The target was a bacterial PilZ domain-containing protein.

Target sequence: MPPAVYERERRSSRVFMRIRVLLAGKNQQGRRFRHVCETIVISAHGALLYFDQDLEMGSILVLTNPFTADEQECRVVYVGEDSDKGRRVGIEFVTPAPRFWGIEFTHPDWAPAQGGSLRGN

Starting minibinder sequence: QKELSDEKIDLLIDWVDTFIDGQKEVLSYFNKNSKYRKENPEAEKIYKEIKKLIKEAEKLKKKDPKLSKKEKREIYKEYAEIYKKFVKLQLKLQ

In silico complex, binder last:
Amino acid sequence: MPPAVYERERRSSRVFMRIRVLLAGKNQQGRRFRHVCETIVISAHGALLYFDQDLEMGSILVLTNPFTADEQECRVVYVGEDSDKGRRVGIEFVTPAPRFWGIEFTHPDWAPAQGGSLRGN
Amino acid sequence: QKELSDEKIDLLIDWVDTFIDGQKEVLSYFNKNSKYRKENPEAEKIYKEIKKLIKEAEKLKKKDPKLSKKEKREIYKEYAEIYKKFVKLQLKLQ
Repeated sequence: MPPAVYERERRSSRVFMRIRVLLAGKNQQGRRFRHVCETIVISAHGALLYFDQDLEMGSILVLTNPFTADEQECRVVYVGEDSDKGRRVGIEFVTPAPRFWGIEFTHPDWAPAQGGSLRGN
Repeated sequence: QKELSDEKIDLLIDWVDTFIDGQKEVLSYFNKNSKYRKENPEAEKIYKEIKKLIKEAEKLKKKDPKLSKKEKREIYKEYAEIYKKFVKLQLKLQ
């Protein structure tokens, strides 16, 4: 069986968690930045976060989690519209980083949210 | 394991309030759903553990604002352990 089919449930395993991280790279105007951002959702494959600067889809950024001292390259995969809470930006790790968030995302501890949210999710 | 620069440690110490606020939002949900907690003993255990972690984090927040470099690195280590415990508990709630 292809790993992608087997891993789809893990990629859909998302956790609503606000974590402050450092995001560094170049914005659409070519200016370098290094900004503290706050996540909305995290997963084994990346995060959704608020970030106010214009980013180009597909650009490569560096994300740092100061709680774990991990630093990883990530790719912009979604840029949302501005809102009263800021602009939502989706990123995906370029290389798998299973310990980036301070735990390893594994199958048994997060059954799908609908069916088992308290029993060990 | 790579140690954080002093700049990143200063940012971590500034994050204490954001971390505490996030945990209090989780507790607010459980306060509004006390019937759910009474009917689910495992949920009550997790609720109590989150309260304990918030109190531990608040103790770190009360330290003097002019910390030495050594003291800041000690706080970072304590925060990293609390952070890991919180992430595990938060995942169990979802």

All structures and changes in binding described here were predicted by computation, and none was measured.

The first variant changed valine 87 to isoleucine in the binder's fourth helix. What this did to predicted binding was essentially nothing. Both side chains packed against Met17 and Ile103 of the target, so the extra carbon found no new partner. Elsewhere, binder Trp15 traded target Arg20 for Leu22, and binder Leu12 lost target Phe67. The starting design remained the parent.

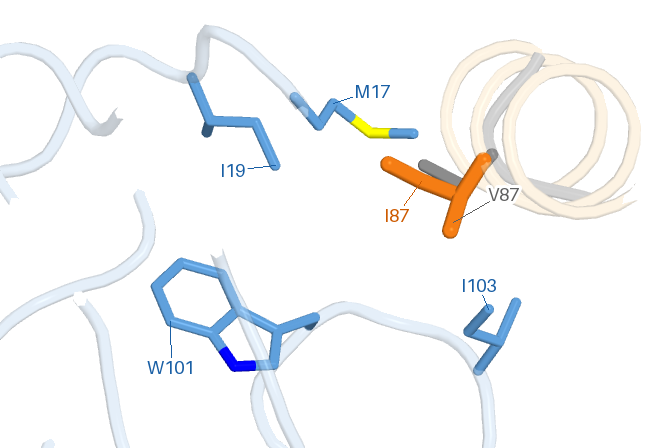
Valine 87 to isoleucine is shown near target Met17, Ile19, Trp101 and Ile103, with the old side chain gray, the new one orange and target residues blue. In every panel, a dashed line is a polar contact in that particular model; the text counts only contacts that most of the models share.

The next variant changed tyrosine 76 to glutamine and alanine 80 to isoleucine, both in helix 4. The verdict was unchanged predicted binding. Tyr76 had skimmed the target loop from Pro66 to Ala69, whereas glutamine grazed only Phe67. Ile80 packed against that ring, which alanine had hardly reached. A gain and a loss may have cancelled, and neither replacement was kept.

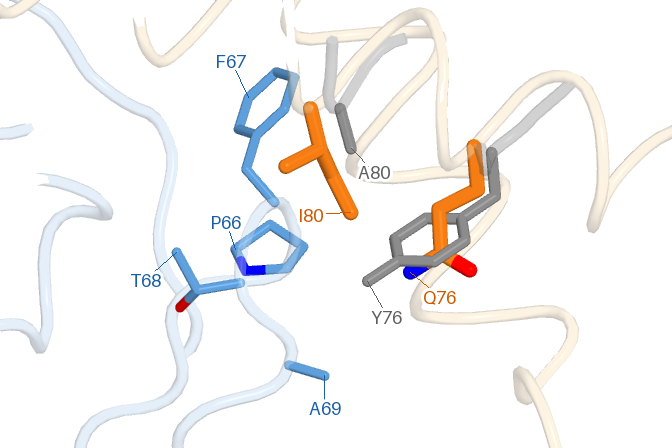
Tyrosine 76 to glutamine and alanine 80 to isoleucine are shown beside target Pro66, Phe67, Thr68 and Ala69.

Changing lysine 2 to arginine, tyrosine 36 to histidine and alanine 43 to leucine likely made the binder neither tighter nor looser. These positions, in the opening loop and helices 2 and 3, had no lasting contact with the target before or after. The binder shifted and its Trp15 lost target Val21, at no apparent cost. The parent stayed.

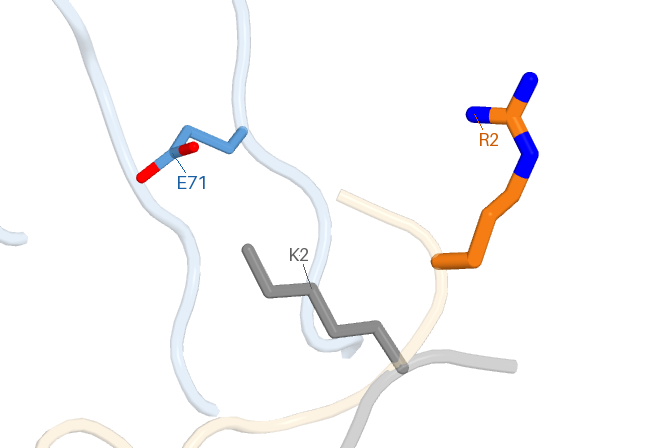
Lysine 2 to arginine is shown near target Glu71.

Replacing leucine 11 with isoleucine, valine 87 with tyrosine and leucine 93 with histidine rendered the binder less sticky toward the target in the prediction. Leu11, in helix 1, had packed against target Leu22 and Val87 against Met17 and Ile103, while Leu93 had no steady partner. The variant could not be placed reliably on the target and was dropped. Tyrosine may have been too bulky for valine's site, but its effect was not isolated.

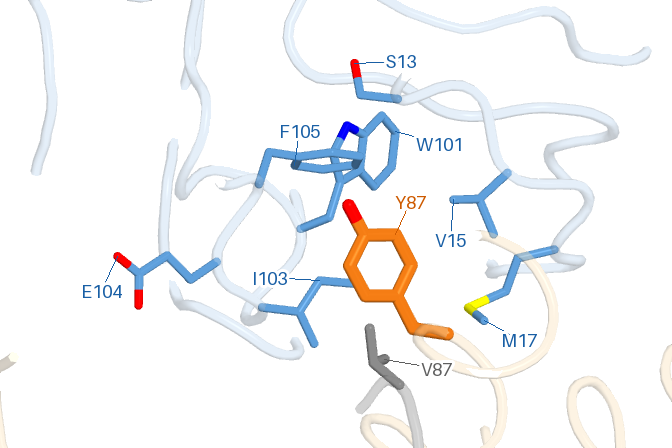
Valine 87 to tyrosine is shown among target residues including Val15, Met17, Ile103 and Phe105.

What leucine 12 to valine, in helix 1, did to predicted binding was improve it. Leucine had packed against target Phe67, and the shorter valine met both Pro66 and Phe67, perhaps letting the helix settle closer to that loop. Binder Glu7 also gained a salt bridge to target Arg34, Lys8 reached target Ala69, and Tyr76 hydrogen-bonded to the backbone of target Pro66. This variant became the parent.

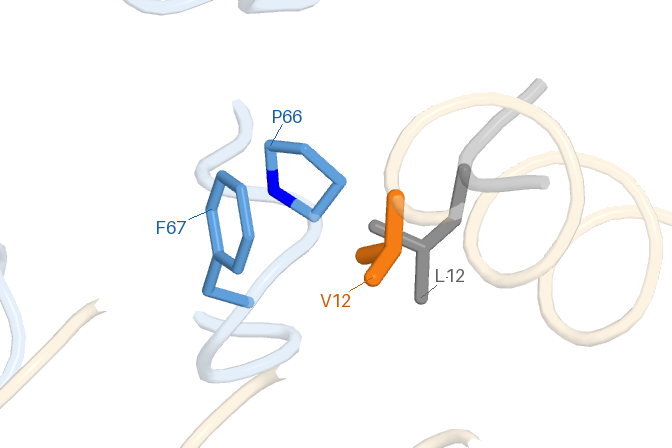
Leucine 12 to valine is shown beside target Pro66 and Phe67.

The verdict on lysine 8 to leucine, tyrosine 83 to leucine and glutamine 94 to phenylalanine was greatly reduced predicted binding. Lys8 had rested on target Pro66 and Ala69, and the terminal Gln94 on Val15 and Phe16. Tyr83, in helix 4, had packed against target Ile19, Phe67 and Trp101 while hydrogen-bonding to Asn65 and the Trp101 backbone. Leucine has neither its ring nor its hydroxyl, making that replacement the leading suspect, though unproven. No trustworthy arrangement emerged, and the parent stayed.

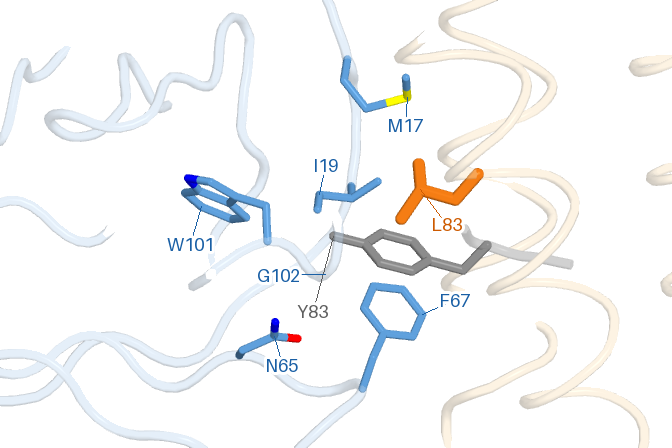
Tyrosine 83 to leucine is shown among target residues including Ile19, Asn65, Phe67 and Trp101.

Changing tyrosine 83 to tryptophan and phenylalanine 86 to methionine likely made a far looser binder. Phe86 had packed against target Met17, but the new contacts were unknown because the modelled placement was again uncertain. Tryptophan is aromatic, yet it is larger than tyrosine and lacks the hydroxyl. This suggested that position 83 needed more than a hydrophobic side chain, although losing Phe86 could also have mattered. Both replacements were discarded.

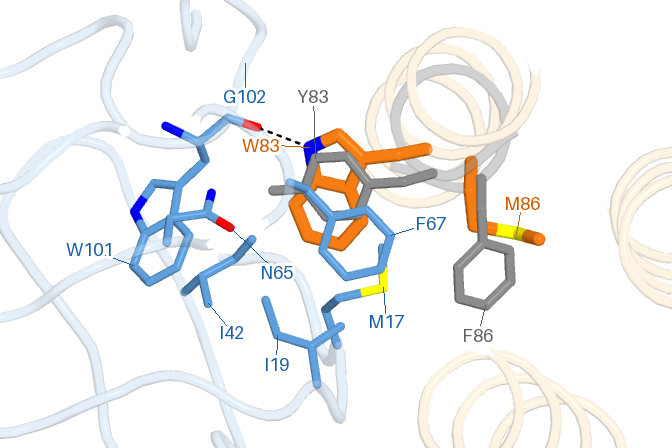
Tyrosine 83 to tryptophan and phenylalanine 86 to methionine are shown near target Met17, Ile19, Asn65, Phe67 and Trp101.

Valine 87 to isoleucine, now on the parent carrying Val12, rendered the modelled binder stickier. Its target partners were still Met17 and Ile103, and the gains came far away: binder Lys2 met target Asp70, while Lys8 packed against Glu71 and hydrogen-bonded to the Ala69 backbone. Binder Gln94 lost its packing on target Phe16. Local contacts did not explain why a previously neutral replacement now helped, but Val12 may have changed how the binder sat. Ile87 was carried forward.

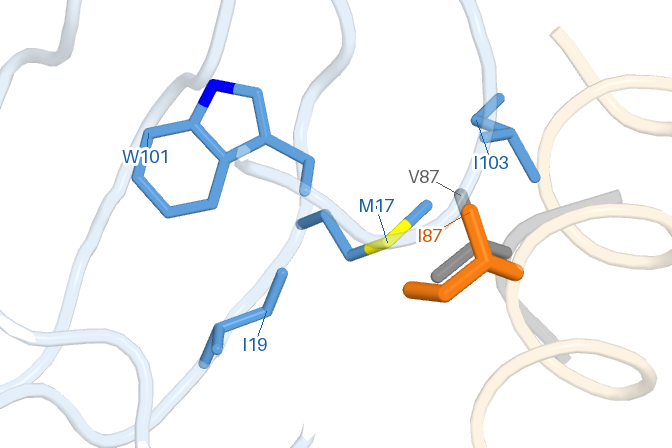
Valine 87 to isoleucine is shown near target Met17, Ile19, Trp101 and Ile103.

What valine 12 to phenylalanine, glutamate 25 to glutamine and tyrosine 36 to lysine did to predicted binding was reduce it sharply. Phe12 still packed against target Pro66 and Phe67, but its bulk may have displaced helix 1, since binder Lys2 and Lys8 lost nearby contacts. Glu25, further along that helix, had formed a salt bridge with target Arg18, which neutral glutamine only brushed. Position 36 stayed clear of the target. Crowding and the lost charge were both plausible causes, and the parent stayed.

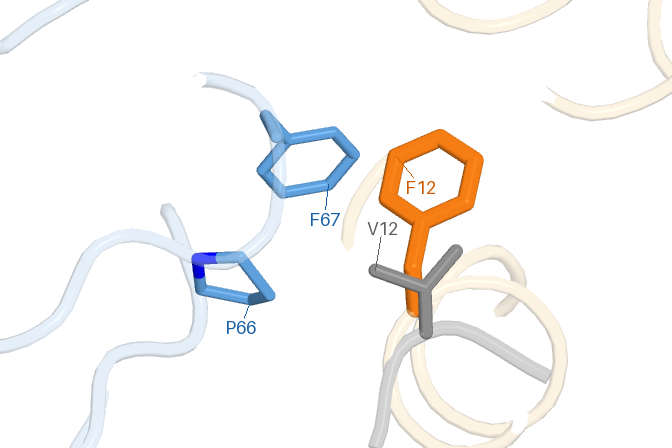
Valine 12 to phenylalanine is shown beside target Pro66 and Phe67.

The verdict on tyrosine 79 to leucine, isoleucine 87 to serine and lysine 92 to tyrosine, all in helix 4, was much weaker predicted binding. Small, polar Ser87 kept target Ile103 but lost Met17, probably leaving that hydrophobic surface poorly covered. Leu79 gave up tyrosine's light touch on target Phe67, and position 92 had no steady partner either way. Binder Lys8 also lost contacts. The blame could not be divided, and nothing was kept.

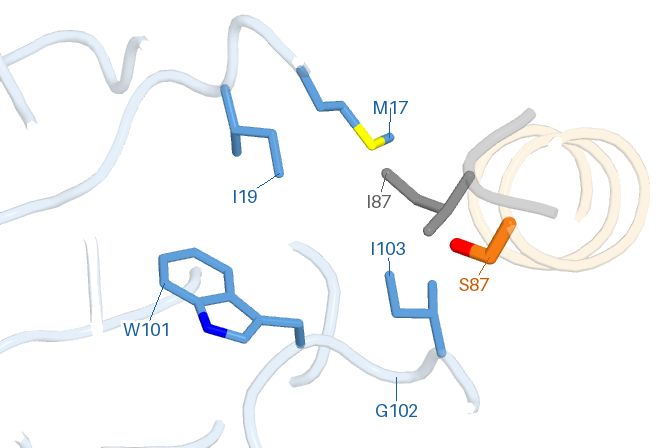
Isoleucine 87 to serine is shown near target Met17, Ile19, Trp101 and Ile103.

Lysine 84 to glutamine, in helix 4, likely made a looser binder. Both side chains packed against target Gly102, but the binder moved: its Phe19 and Gln23 reached target Met17, while its Lys8 and Leu11 left Pro66. Lysine's length or charge may have helped hold the earlier position, though the local contact did not show how. Lys84 was retained.

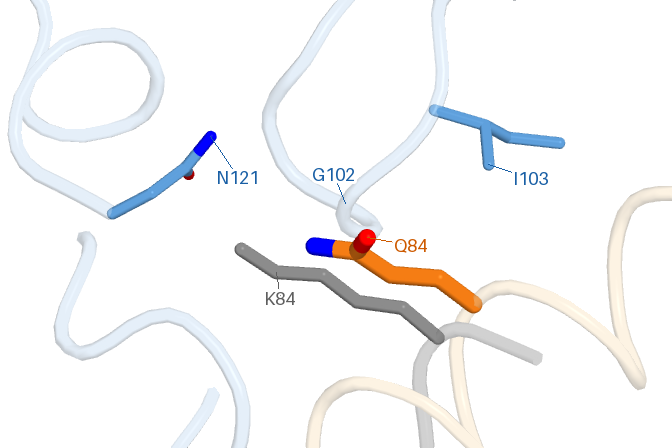
Lysine 84 to glutamine is shown near target Gly102, Ile103 and Asn121.

Glutamate 81 to lysine, also in helix 4, rendered the binder far less sticky in the prediction. Neither side chain had a steady target contact, so direct interactions did not explain the loss. Binder Lys2 and Lys8 lost contacts elsewhere, and reversing a charge in this lysine-rich binder may have acted indirectly. The parent stayed.

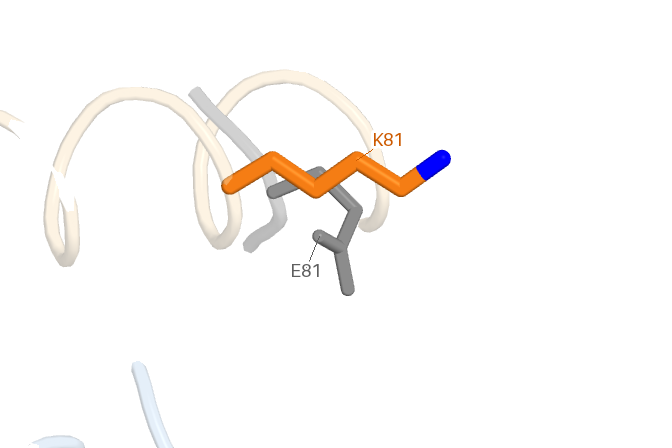
Glutamate 81 to lysine is shown, with no target residue close enough to draw.

What phenylalanine 19 to leucine, leucine 27 to alanine and lysine 88 to arginine did to predicted binding was improve it. In helix 1, Leu19 packed against target Phe67, where phenylalanine had found no steady partner, and position 27 remained out of contact. Arg88 lay against target Ile103, which lysine had only grazed. Binder Thr18 gained a hydrogen bond to target Arg20, although Lys8 lost contacts. Better packing from both helices may have contributed, and all three replacements entered the parent.

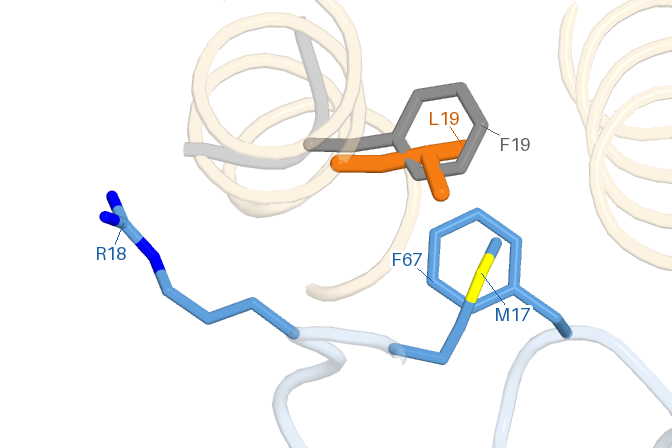
Phenylalanine 19 to leucine is shown near target Met17, Arg18 and Phe67, with the old binder laid onto the new pose.

The verdict on aspartate 10 to asparagine and alanine 80 to leucine was improved predicted binding. Position 10, in helix 1, had no lasting target contact in either form. Leu80 turned alanine's faint touch on target Phe67 into packing, and binder Ile87 reached target Ile42, though some contacts elsewhere lapsed. Covering Phe67 was a plausible benefit, but Ile80 had done so earlier without a net gain, alongside a different replacement. Both changes were carried forward.

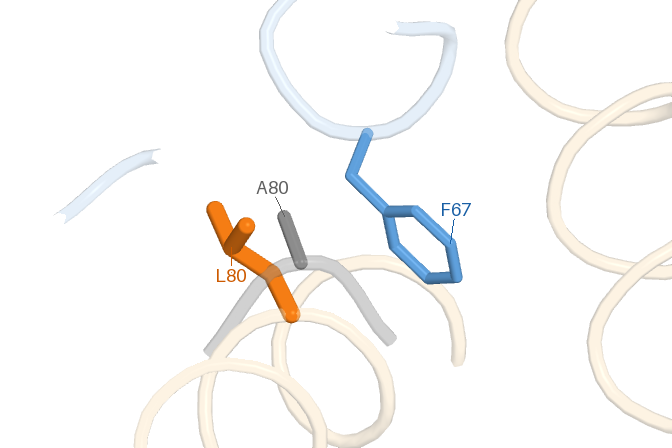
Alanine 80 to leucine is shown beside target Phe67.

Changing leucine 19 to alanine and tyrosine 79 to leucine likely made a much looser binder. Both positions lost touch with target Phe67, and Ala19 instead formed a backbone hydrogen bond with target Arg18. The binder shifted, its Trp15 leaving target Arg20, Leu22 and Val36 for Ile19 and Phe67. Shrinking the side chains around Phe67 may have unseated it. The parent stayed.

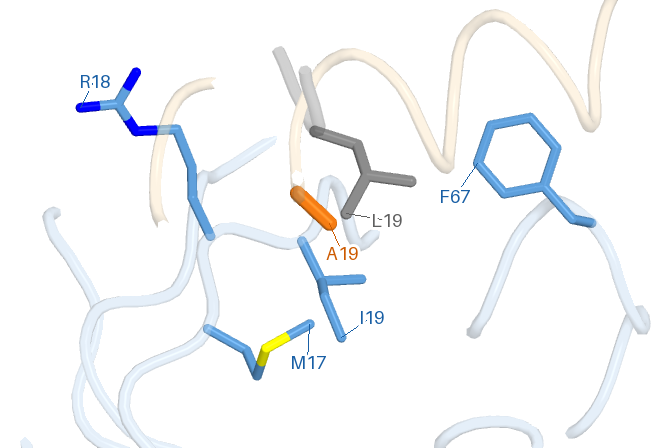
Leucine 19 to alanine is shown near target Met17, Arg18, Ile19 and Phe67.

Lysine 8 to glutamine and leucine 11 to isoleucine, both in helix 1, rendered the modelled binder stickier. Gln8 only brushed target Ala69, as lysine had in this parent, and Ile11 grazed Pro66, where leucine had lacked a steady partner. Binder Leu4 gained target Thr68, and Lys84 gained Gly102. These light contacts explained little, though Ile11 evidently did not doom every variant carrying it. Both replacements were kept.

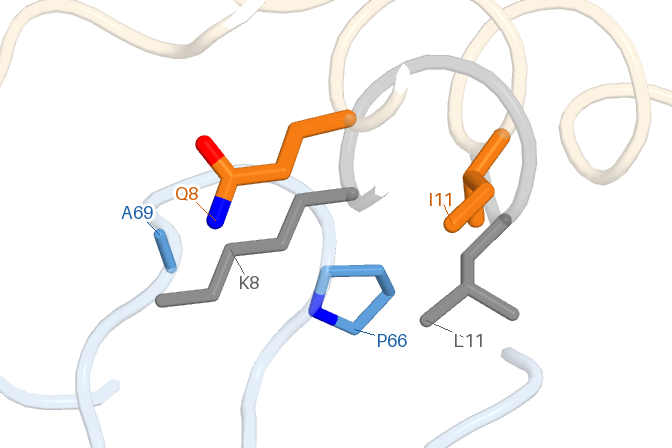
Lysine 8 to glutamine and leucine 11 to isoleucine are shown beside target Pro66 and Ala69.

That variant was the best overall, with a confidently modelled interface and far better predicted binding than the start. It carried Gln8, Asn10, Ile11, Val12, Leu19, Ala27, Leu80, Ile87 and Arg88.

Final sequence: QKELSDEQINIVIDWVDTLIDGQKEVASYFNKNSKYRKENPEAEKIYKEIKKLIKEAEKLKKKDPKLSKKEKREIYKEYLEIYKKFIRLQLKLQ

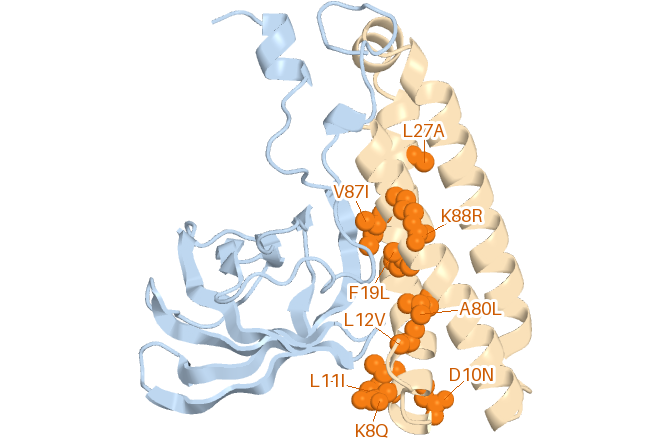
The whole final complex is shown with the target pale blue, the binder pale orange and the side chains that differ from the start as orange spheres.

The predictions favored a binder that used helices 1 and 4 to surround target Phe67 with small to medium aliphatic side chains: Val12, Leu19 and Leu80. Binder Tyr83 sat at the center, combining ring packing with hydrogen bonds to target Asn65 and the Trp101 backbone. Binder Phe86, Ile87 and Leu91 together covered the hydrophobic surface of target Val15, Met17, Ile42, Ile103 and Phe105. Along helix 1, the favored design laid Trp15 across target Arg20, Val36 and Pro66, hydrogen-bonded Thr18 to target Arg20, and paired acidic Glu25 with target Arg18.

The clearest predicted penalties came from replacing binder Glu81 or Lys84, each tested alone. Evidence from combined replacements also argued, less directly, against altering binder Tyr83 or Tyr79, neutralizing Glu25, or placing phenylalanine at 12, alanine at 19, or serine or tyrosine at 87.